Student: Which surface does this antibody Fv cover on its target, the large ribosomal subunit protein uL23 from Terrabacteria?

Target: MEARDILKRPVITELSSEQMAEQKYTFEVDTRANKTEVKNAVETIFGVKVEKVNIMNYKGKKKRVGRYTGLTNKRRKAVVTLAEGEIELFEM

Starting design: VH: EVQLVESGGGLVKPGGSLKLSCAASGFGFGYLRMSWVRQSPEKRLEWVATIWLFLEWKYYPDSVKGRFTISRDNAKNTLYLQMSSLRSDDTAIYYCTRRHNKADGKYYWGQGTILTVSS VL: DIVVTQSPKFMSTSAGDRVSITCKARQDRRNRRNWYQQKPGQSPKLLIYRASNRATGVPDRFTGSGSGTDFTLTISSVQSEDVADYFCQQLGVRSMTFGAGTKLELK

Modelled complex:
Amino acid sequence: MEARDILKRPVITELSSEQMAEQKYTFEVDTRANKTEVKNAVETIFGVKVEKVNIMNYKGKKKRVGRYTGLTNKRRKAVVTLAEGEIELFEM
Amino acid sequence: EVQLVESGGGLVKPGGSLKLSCAASGFGFGYLRMSWVRQSPEKRLEWVATIWLFLEWKYYPDSVKGRFTISRDNAKNTLYLQMSSLRSDDTAIYYCTRRHNKADGKYYWGQGTILTVSS
Amino acid sequence: DIVVTQSPKFMSTSAGDRVSITCKARQDRRNRRNWYQQKPGQSPKLLIYRASNRATGVPDRFTGSGSGTDFTLTISSVQSEDVADYFCQQLGVRSMTFGAGTKLELK
Repeated sequence: MEARDILKRPVITELSSEQMAEQKYTFEVDTRANKTEVKNAVETIFGVKVEKVNIMNYKGKKKRVGRYTGLTNKRRKAVVTLAEGEIELFEM
Repeated sequence: EVQLVESGGGLVKPGGSLKLSCAASGFGFGYLRMSWVRQSPEKRLEWVATIWLFLEWKYYPDSVKGRFTISRDNAKNTLYLQMSSLRSDDTAIYYCTRRHNKADGKYYWGQGTILTVSS
Repeated sequence: DIVVTQSPKFMSTSAGDRVSITCKARQDRRNRRNWYQQKPGQSPKLLIYRASNRATGVPDRFTGSGSGTDFTLTISSVQSEDVADYFCQQLGVRSMTFGAGTKLELK
């Protein structure tokens, strides 16, 4: 799985923006990606060294479509803590 | 040496379309992001679009979203800005910029290309 | 979008003077602040990044500082080559905003 397929988008909120000062970066990742794959993708793309990866799984929400109830899509997020380097995710 | 050269500017009527190009050279590892920034005749600077190279994450301000598309050709090391539904307030010098994925003080700007949108 | 107010619009000063340019934002973005210099006929050049770091080749007479929502570029002793337009910038989440600019001239 290529890095683009693993790292879907950055998650930028007020909280995650503050965490960047602590060298922590949050990404939405492929639901099949494990910690090692996320680590390798981040190191390869951004040229940094990763200390740890924390994975968070989000279950789909229940939704009604007519008479049926189903789940929305699952999401997986990763908080990546750097050992070395930094990533500037803000514009400019 | 680092070099960014914009081209493709010109005179376009309102409602028209135009595609700008930015030829890029001379970069090291980690320069993963390119942007377009424009400067109005009143010298106001406004960010227009950003692309993350290889990841192809693309971002636009509301002022141009839906009208402008940023893209690139990695083989040619060229950045593009496809503009449509142009308005008189899109008249500006358009700069392409490139910088490292970390803030290291090495922000590069081209010389700009001029777009004029007029009847 | 983010509004950044830059003052003054115009400054006429003597060589050797200490001058300050101020930008005010609605939100404190701390180290997400840059300053640019633009000389006539040239593209903008980065002077200060991350609020207070000088870009490569920028003389130490240029200093970036700030408190809360206000941030300032100070030139401790203006030189003739400092005649230019100056722009502040504040970075937001997936956005960025420039001040309207300050034209610095010598008397």

Tutor: It covers the target's acidic and hydrophobic tail, Glu86 to Met92, and a neighbouring patch including Arg4, Leu7 to Pro10, Ile45 and Phe46. Numbering is sequential along each chain. All structures and binding outcomes here come from computation, not experiment.

Student: The first round pairs heavy-chain Trp52→Asn and Glu56→Pro in CDR-H2. The tryptophan rests on target Phe46 and Leu89, and the glutamate grazes target Arg4. Is this worth pursuing?

Tutor: No, it is predicted to bind worse, with no reliable pose. Lost hydrophobic cover or a loop distorted by proline could be responsible.

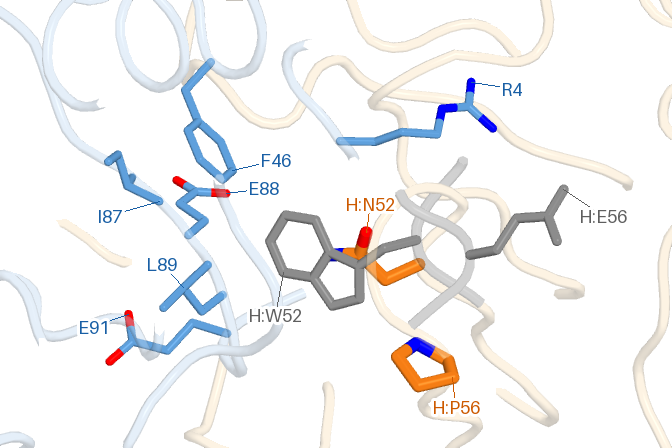
Heavy-chain Trp52→Asn and Glu56→Pro near target Arg4, Phe46 and Leu89, with old side chains gray, new ones orange and target residues blue. Each close-up shows one of several predicted models, with close polar atoms joined by dashes; the description keeps to bonds found in a majority of the models.

Student: Heavy-chain Tyr107, in CDR-H3, lies against target Met92 and hydrogen-bonds to its backbone, while light-chain Asn34 just brushes it. Do Tyr107→Phe and Asn34→Phe together improve or spoil binding?

Tutor: They spoil it badly in the prediction, leaving the pose uncertain. Two nonpolar rings may suit the target's chain end poorly, but neither is tested alone.

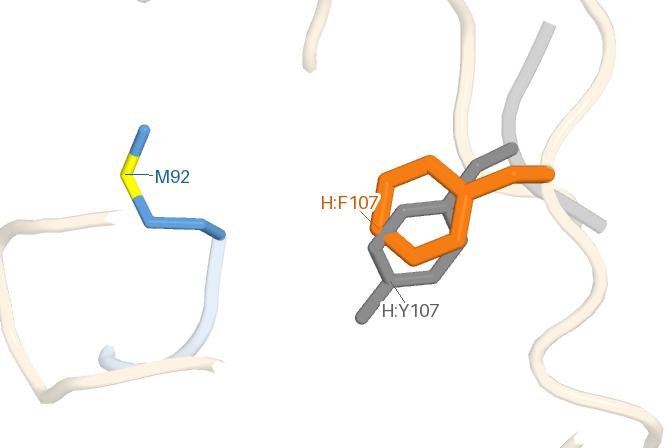
Heavy-chain Tyr107→Phe beside target Met92.

Student: What is expected of heavy-chain Thr50→His with Trp57→Glu? The threonine skims target Glu91. The tryptophan covers target Leu7 to Pro10 and Phe27, and hydrogen-bonds to the Lys8 backbone.

Tutor: Probably diminished binding, and no dependable pose emerges. Glutamate seems a poor substitute for that broad ring, though the histidine may contribute.

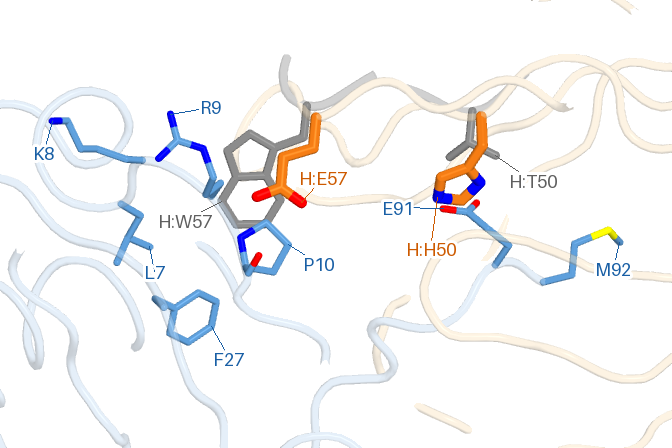
Heavy-chain Trp57→Glu and Thr50→His, overlaid on the earlier pose, near target Leu7 to Pro10, Phe27 and Glu91.

Student: Light-chain Val93, in CDR-L3, touches target Ile12 and Phe90. Is Val93→Leu worth pursuing?

Tutor: No, predicted binding is worse, without a convincing pose. Both are hydrophobic, so perhaps the longer side chain doesn't fit.

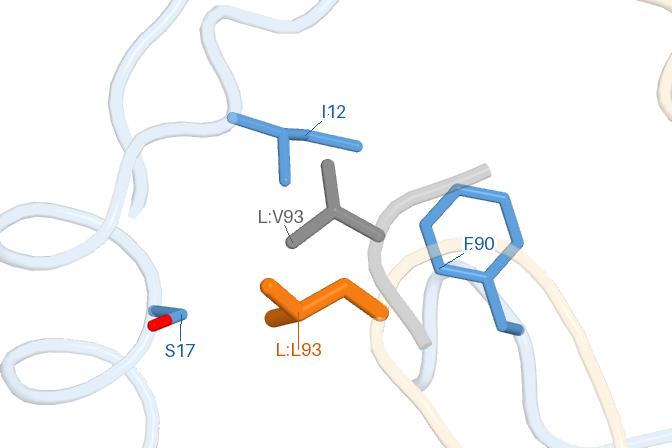
Light-chain Val93→Leu near target Ile12, Ser17 and Phe90.

Student: Heavy-chain Phe29, in CDR-H1, makes no lasting contact with the target. Does Phe29→Val help or hurt?

Tutor: It is predicted to hurt greatly, and the pose becomes unreliable. Contacts don't explain this; the ring may support the loop from within.

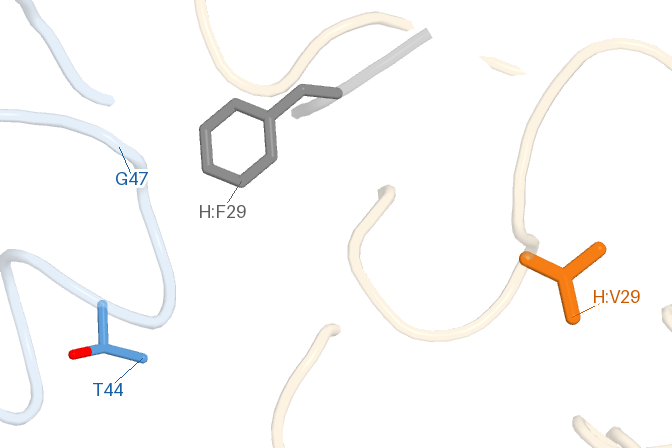
Heavy-chain Phe29→Val, overlaid on the earlier pose, near target Thr44 and Gly47.

Student: What should I expect from light-chain Leu91→Phe with Met96→Val? Both original CDR-L3 residues press against target Glu91 and Met92.

Tutor: Probably much improved binding, so both are carried forward. The phenylalanine meets target Glu91, and the valine target Phe90 and Met92. Heavy-chain Val37 now reaches target Met92, and heavy-chain Tyr107 hydrogen-bonds to target Glu91. The pair may seat the tail better between the chains, though the credit can't be divided.

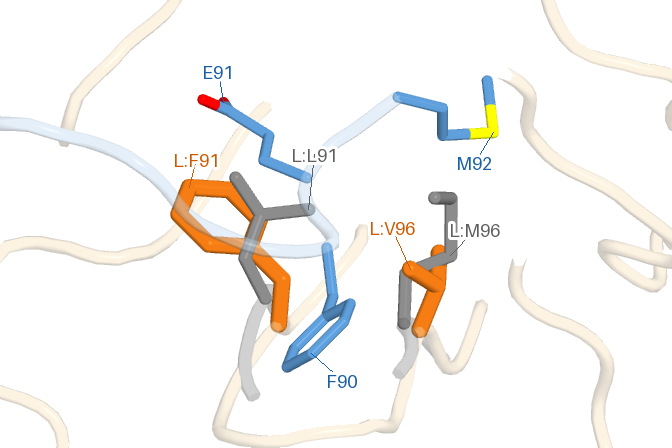
Light-chain Leu91→Phe and Met96→Val near target Phe90, Glu91 and Met92, with the old binder overlaid on the new pose.

Student: In the best design so far, light-chain Asn34 hydrogen-bonds to target Glu91. Is Asn34→Asp worth pursuing?

Tutor: Not for binding, which is predicted to stay about the same, so it isn't kept. Aspartate loses the contact, as might be expected between two acids, but heavy-chain Arg33 gains a salt bridge to target Glu88, perhaps compensating.

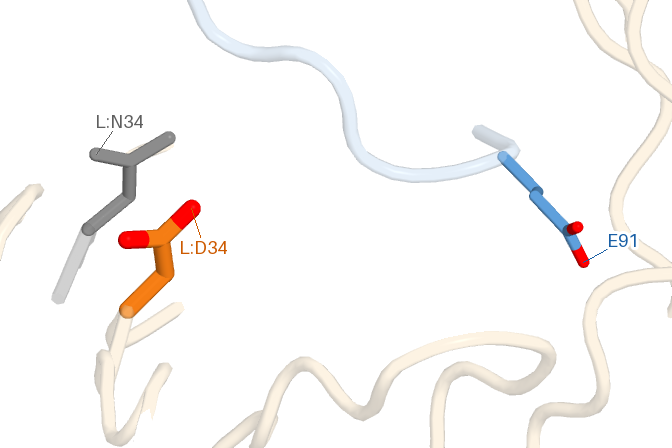
Light-chain Asn34→Asp beside target Glu91.

Student: Heavy-chain Phe54 leans on target Arg4, and heavy-chain Lys102 on target Gly47. Do Phe54→Leu and Lys102→Arg improve or spoil binding?

Tutor: They seem to do neither in the model, and aren't kept. Leucine only grazes target Arg4, arginine still meets target Gly47, and several polar links to target Glu91 disappear. Both mutations preserve the general chemistry, which may explain the tolerance.

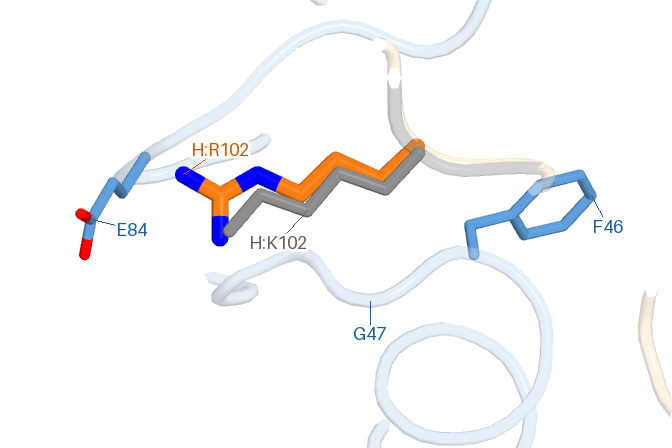
Heavy-chain Lys102→Arg near target Phe46, Gly47 and Glu84.

Student: What is the expected outcome of heavy-chain Trp52→Gln with light-chain Arg94→Glu? The tryptophan sits on target Phe46 and Leu89, the arginine on target Phe90.

Tutor: Probably much diminished binding. Glutamine holds no stable contact, and glutamate touches target Ile12 instead. Both polar replacements of heavy-chain Trp52 fare poorly, suggesting the ring matters, but each has a companion mutation, here a charge reversal near an acidic tail.

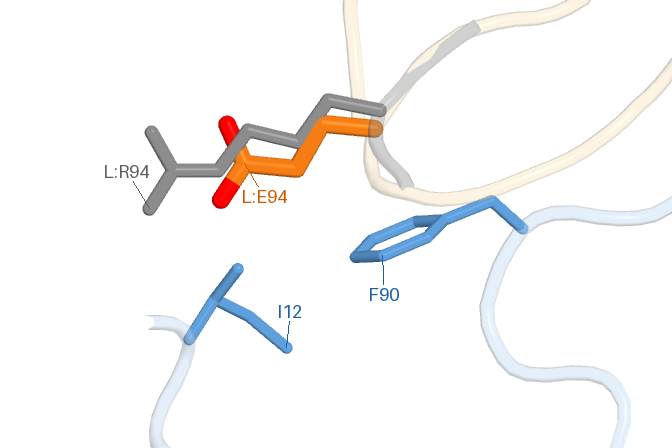
Light-chain Arg94→Glu near target Ile12 and Phe90.

Student: Heavy-chain Arg33 hydrogen-bonds to the backbone of target Glu88 and Glu91 and lies along Glu91 and Met92. Heavy-chain Tyr59 touches target Phe90. Is Arg33→Ser with Tyr59→Ile worth pursuing?

Tutor: No, it is predicted to bind far worse. Isoleucine retains the contact with target Phe90, while serine loses hold of the tail. That points toward the missing arginine without isolating it.

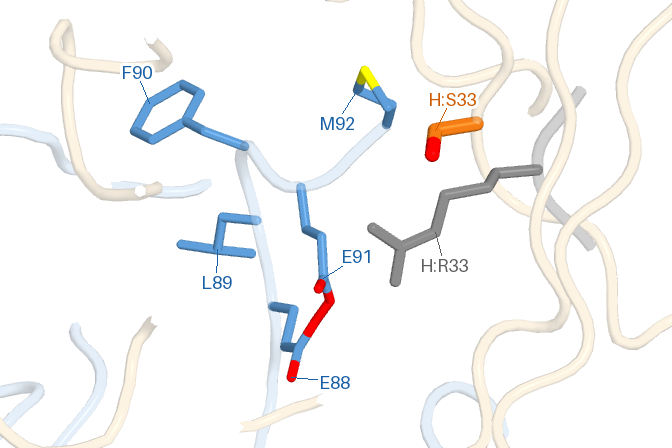
Heavy-chain Arg33→Ser beside target Glu88 to Met92.

Student: Heavy-chain Trp57 keeps its earlier contacts and now also touches target Phe46. Does Trp57→Ile alone help or hurt?

Tutor: It hurts predicted binding severely. Isoleucine reaches only target Pro10, the backbone hydrogen bond goes, and the pose shifts. Hydrophobicity alone seems insufficient: neither isoleucine nor the earlier glutamate offers tryptophan's broad face and ring NH.

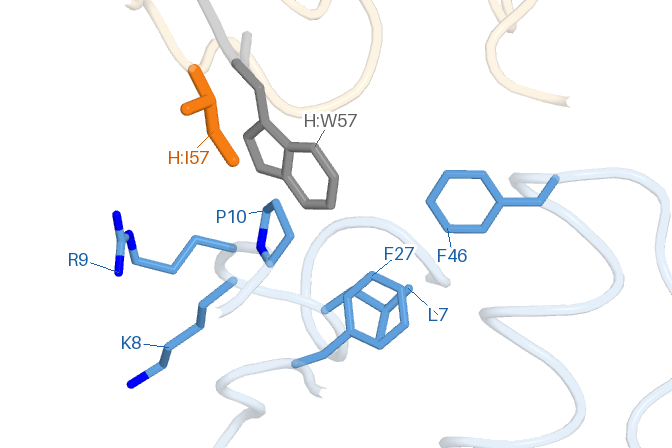
Heavy-chain Trp57→Ile near target Leu7 to Pro10, Phe27 and Phe46.

Student: What is expected of heavy-chain Tyr107→Gly, given that the tyrosine hydrogen-bonds to target Glu91?

Tutor: Probably improved binding, and it joins the best design so far. Glycine makes no lasting contact, but light-chain Asn34 and Tyr36 now hydrogen-bond to the backbone of target Met92. Removing the ring may let the tail settle, room that the earlier phenylalanine would not have provided.

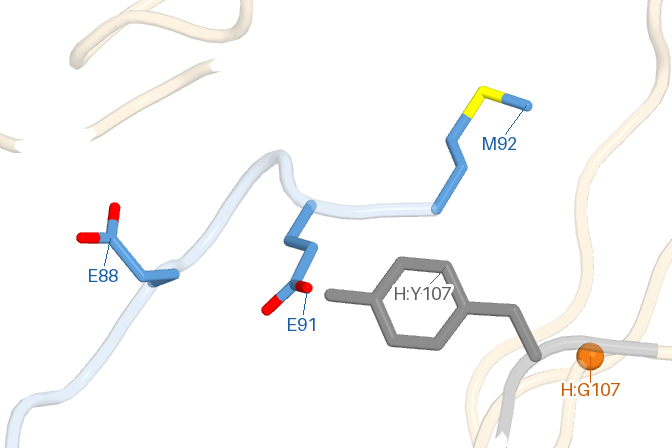
Heavy-chain Tyr107→Gly near target Glu88, Glu91 and Met92.

Student: Heavy-chain Arg33 still hydrogen-bonds to the backbone of target Glu88 and Glu91. Is Arg33→Trp worth pursuing?

Tutor: No, modelled binding is far worse. Tryptophan keeps the bond to target Glu88 and rests on Leu89 and Phe90, but loses Glu91. Together with the serine variant, this suggests the acidic tail prefers a long, positive side chain with several hydrogen-bond donors.

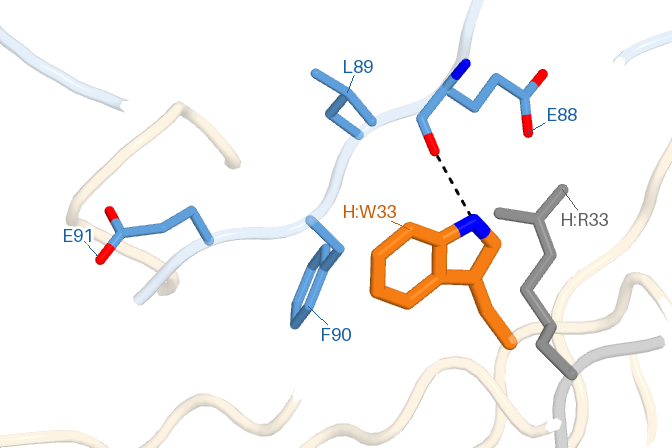
Heavy-chain Arg33→Trp beside target Glu88 to Glu91.

Student: Light-chain Asn34 bonds to the backbone of target Met92, and light-chain Val96 touches target Phe90 and Met92. Do Asn34→Gln and Val96→Leu improve or spoil binding?

Tutor: They tend to spoil it in the prediction. Glutamine rests on target Glu91 without the backbone bond, and leucine keeps only target Met92. Each adds a carbon, possibly crowding the tail.

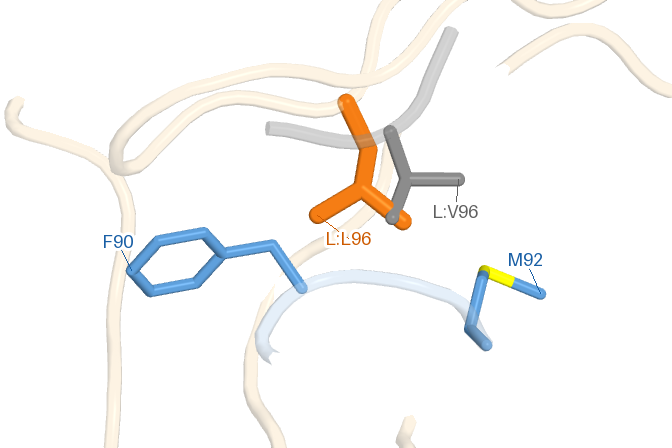
Light-chain Val96→Leu near target Phe90 and Met92.

Student: Light-chain Val93 now lies against target Ser17 and Met20. What is expected of Val93→Ser?

Tutor: Probably little change in binding, so valine stays. Serine loses those contacts, but light-chain Arg30 picks up target Met20. This position may tolerate shrinking better than growth, although leucine was tried in an earlier design.

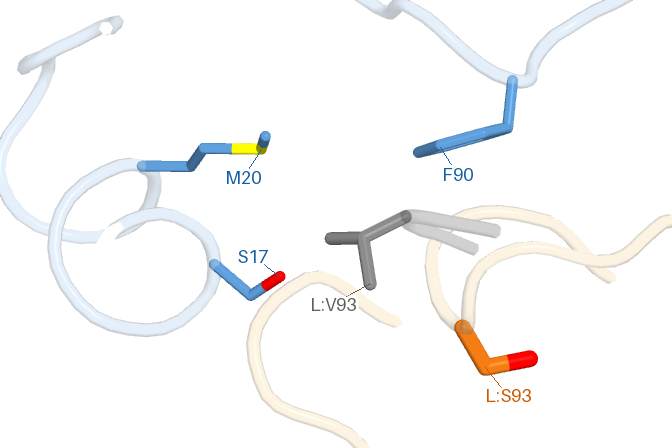
Light-chain Val93→Ser near target Ser17, Met20 and Phe90.

Student: Heavy-chain Tyr31 touches target Arg4 and Ile45 and hydrogen-bonds to the Arg4 backbone. Is Tyr31→Gly worth pursuing?

Tutor: No, it is predicted to bind worse. Glycine keeps none of these contacts, and although heavy-chain Phe54 gains target Ile45, that apparently cannot replace the tyrosine's hold on the two helices.

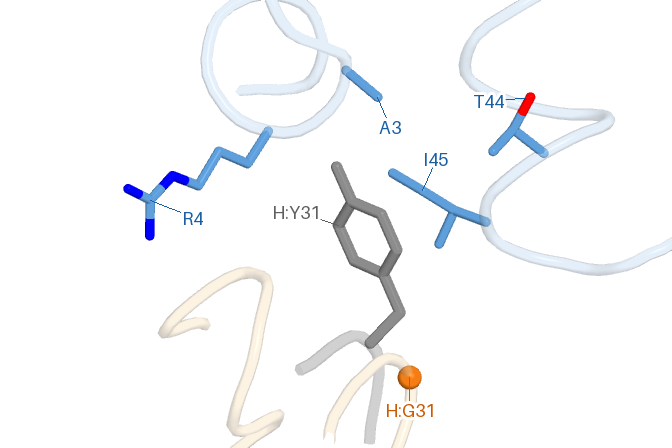
Heavy-chain Tyr31→Gly near target Ala3, Arg4, Thr44 and Ile45.

Student: Light-chain Arg50, in CDR-L2, and Phe91 both lie against target Glu88 and Glu91, the arginine forming a salt bridge with the latter. Do Arg50→Tyr and Phe91→Leu help or hurt?

Tutor: They hurt predicted binding greatly. Tyrosine hydrogen-bonds to target Glu88, both new residues touch target Phe90, and target Glu91 loses its salt bridges to this position and to heavy-chain Arg99. Lost charge pairing is a plausible cause, but the return to leucine may matter too.

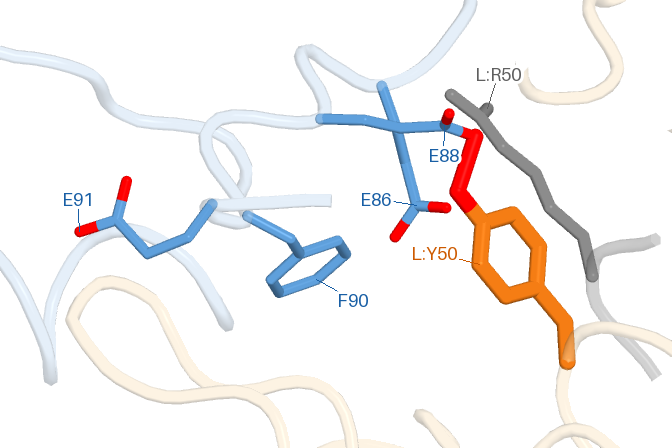
Light-chain Arg50→Tyr near target Glu86, Glu88, Phe90 and Glu91.

Student: Which design comes out best overall?

Tutor: The one carrying light-chain Leu91→Phe and Met96→Val with heavy-chain Tyr107→Gly. Its predicted binding is far better than the starting design's, and its modelled interface is confident.

Final design: VH: EVQLVESGGGLVKPGGSLKLSCAASGFGFGYLRMSWVRQSPEKRLEWVATIWLFLEWKYYPDSVKGRFTISRDNAKNTLYLQMSSLRSDDTAIYYCTRRHNKADGKGYWGQGTILTVSS VL: DIVVTQSPKFMSTSAGDRVSITCKARQDRRNRRNWYQQKPGQSPKLLIYRASNRATGVPDRFTGSGSGTDFTLTISSVQSEDVADYFCQQFGVRSVTFGAGTKLELK

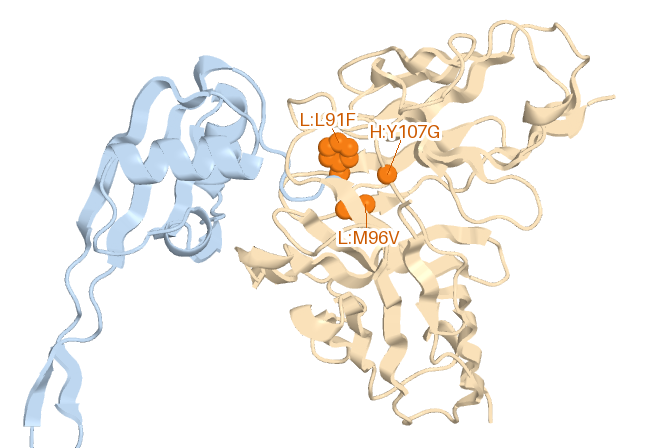
The whole final complex, with the target pale blue, the binder pale orange and side chains that differ from the start as orange spheres.

Student: So what does this target want from a binder?

Tutor: The predictions favor a roomy pocket for its tail, with positive charge nearby. Heavy-chain Arg33 holds the tail's backbone, while heavy-chain Arg99 and light-chain Arg50 pair with target Glu91. Light-chain Phe91 and Val96 together line the pocket, and glycine at heavy-chain 107 seems to leave space for light-chain Asn34 and Tyr36 to bond to target Met92.

On the neighbouring patch they favor large aromatics that can also hydrogen-bond: heavy-chain Trp57 over target Leu7 to Pro10, heavy-chain Tyr31 on target Arg4 and Ile45 and, less certainly, heavy-chain Trp52 on target Phe46 and Leu89. They argue against shrinking those rings, replacing heavy-chain Arg33, adding bulk at light-chain 34, 93 or 96, or trimming heavy-chain Phe29 just because it makes no lasting contact.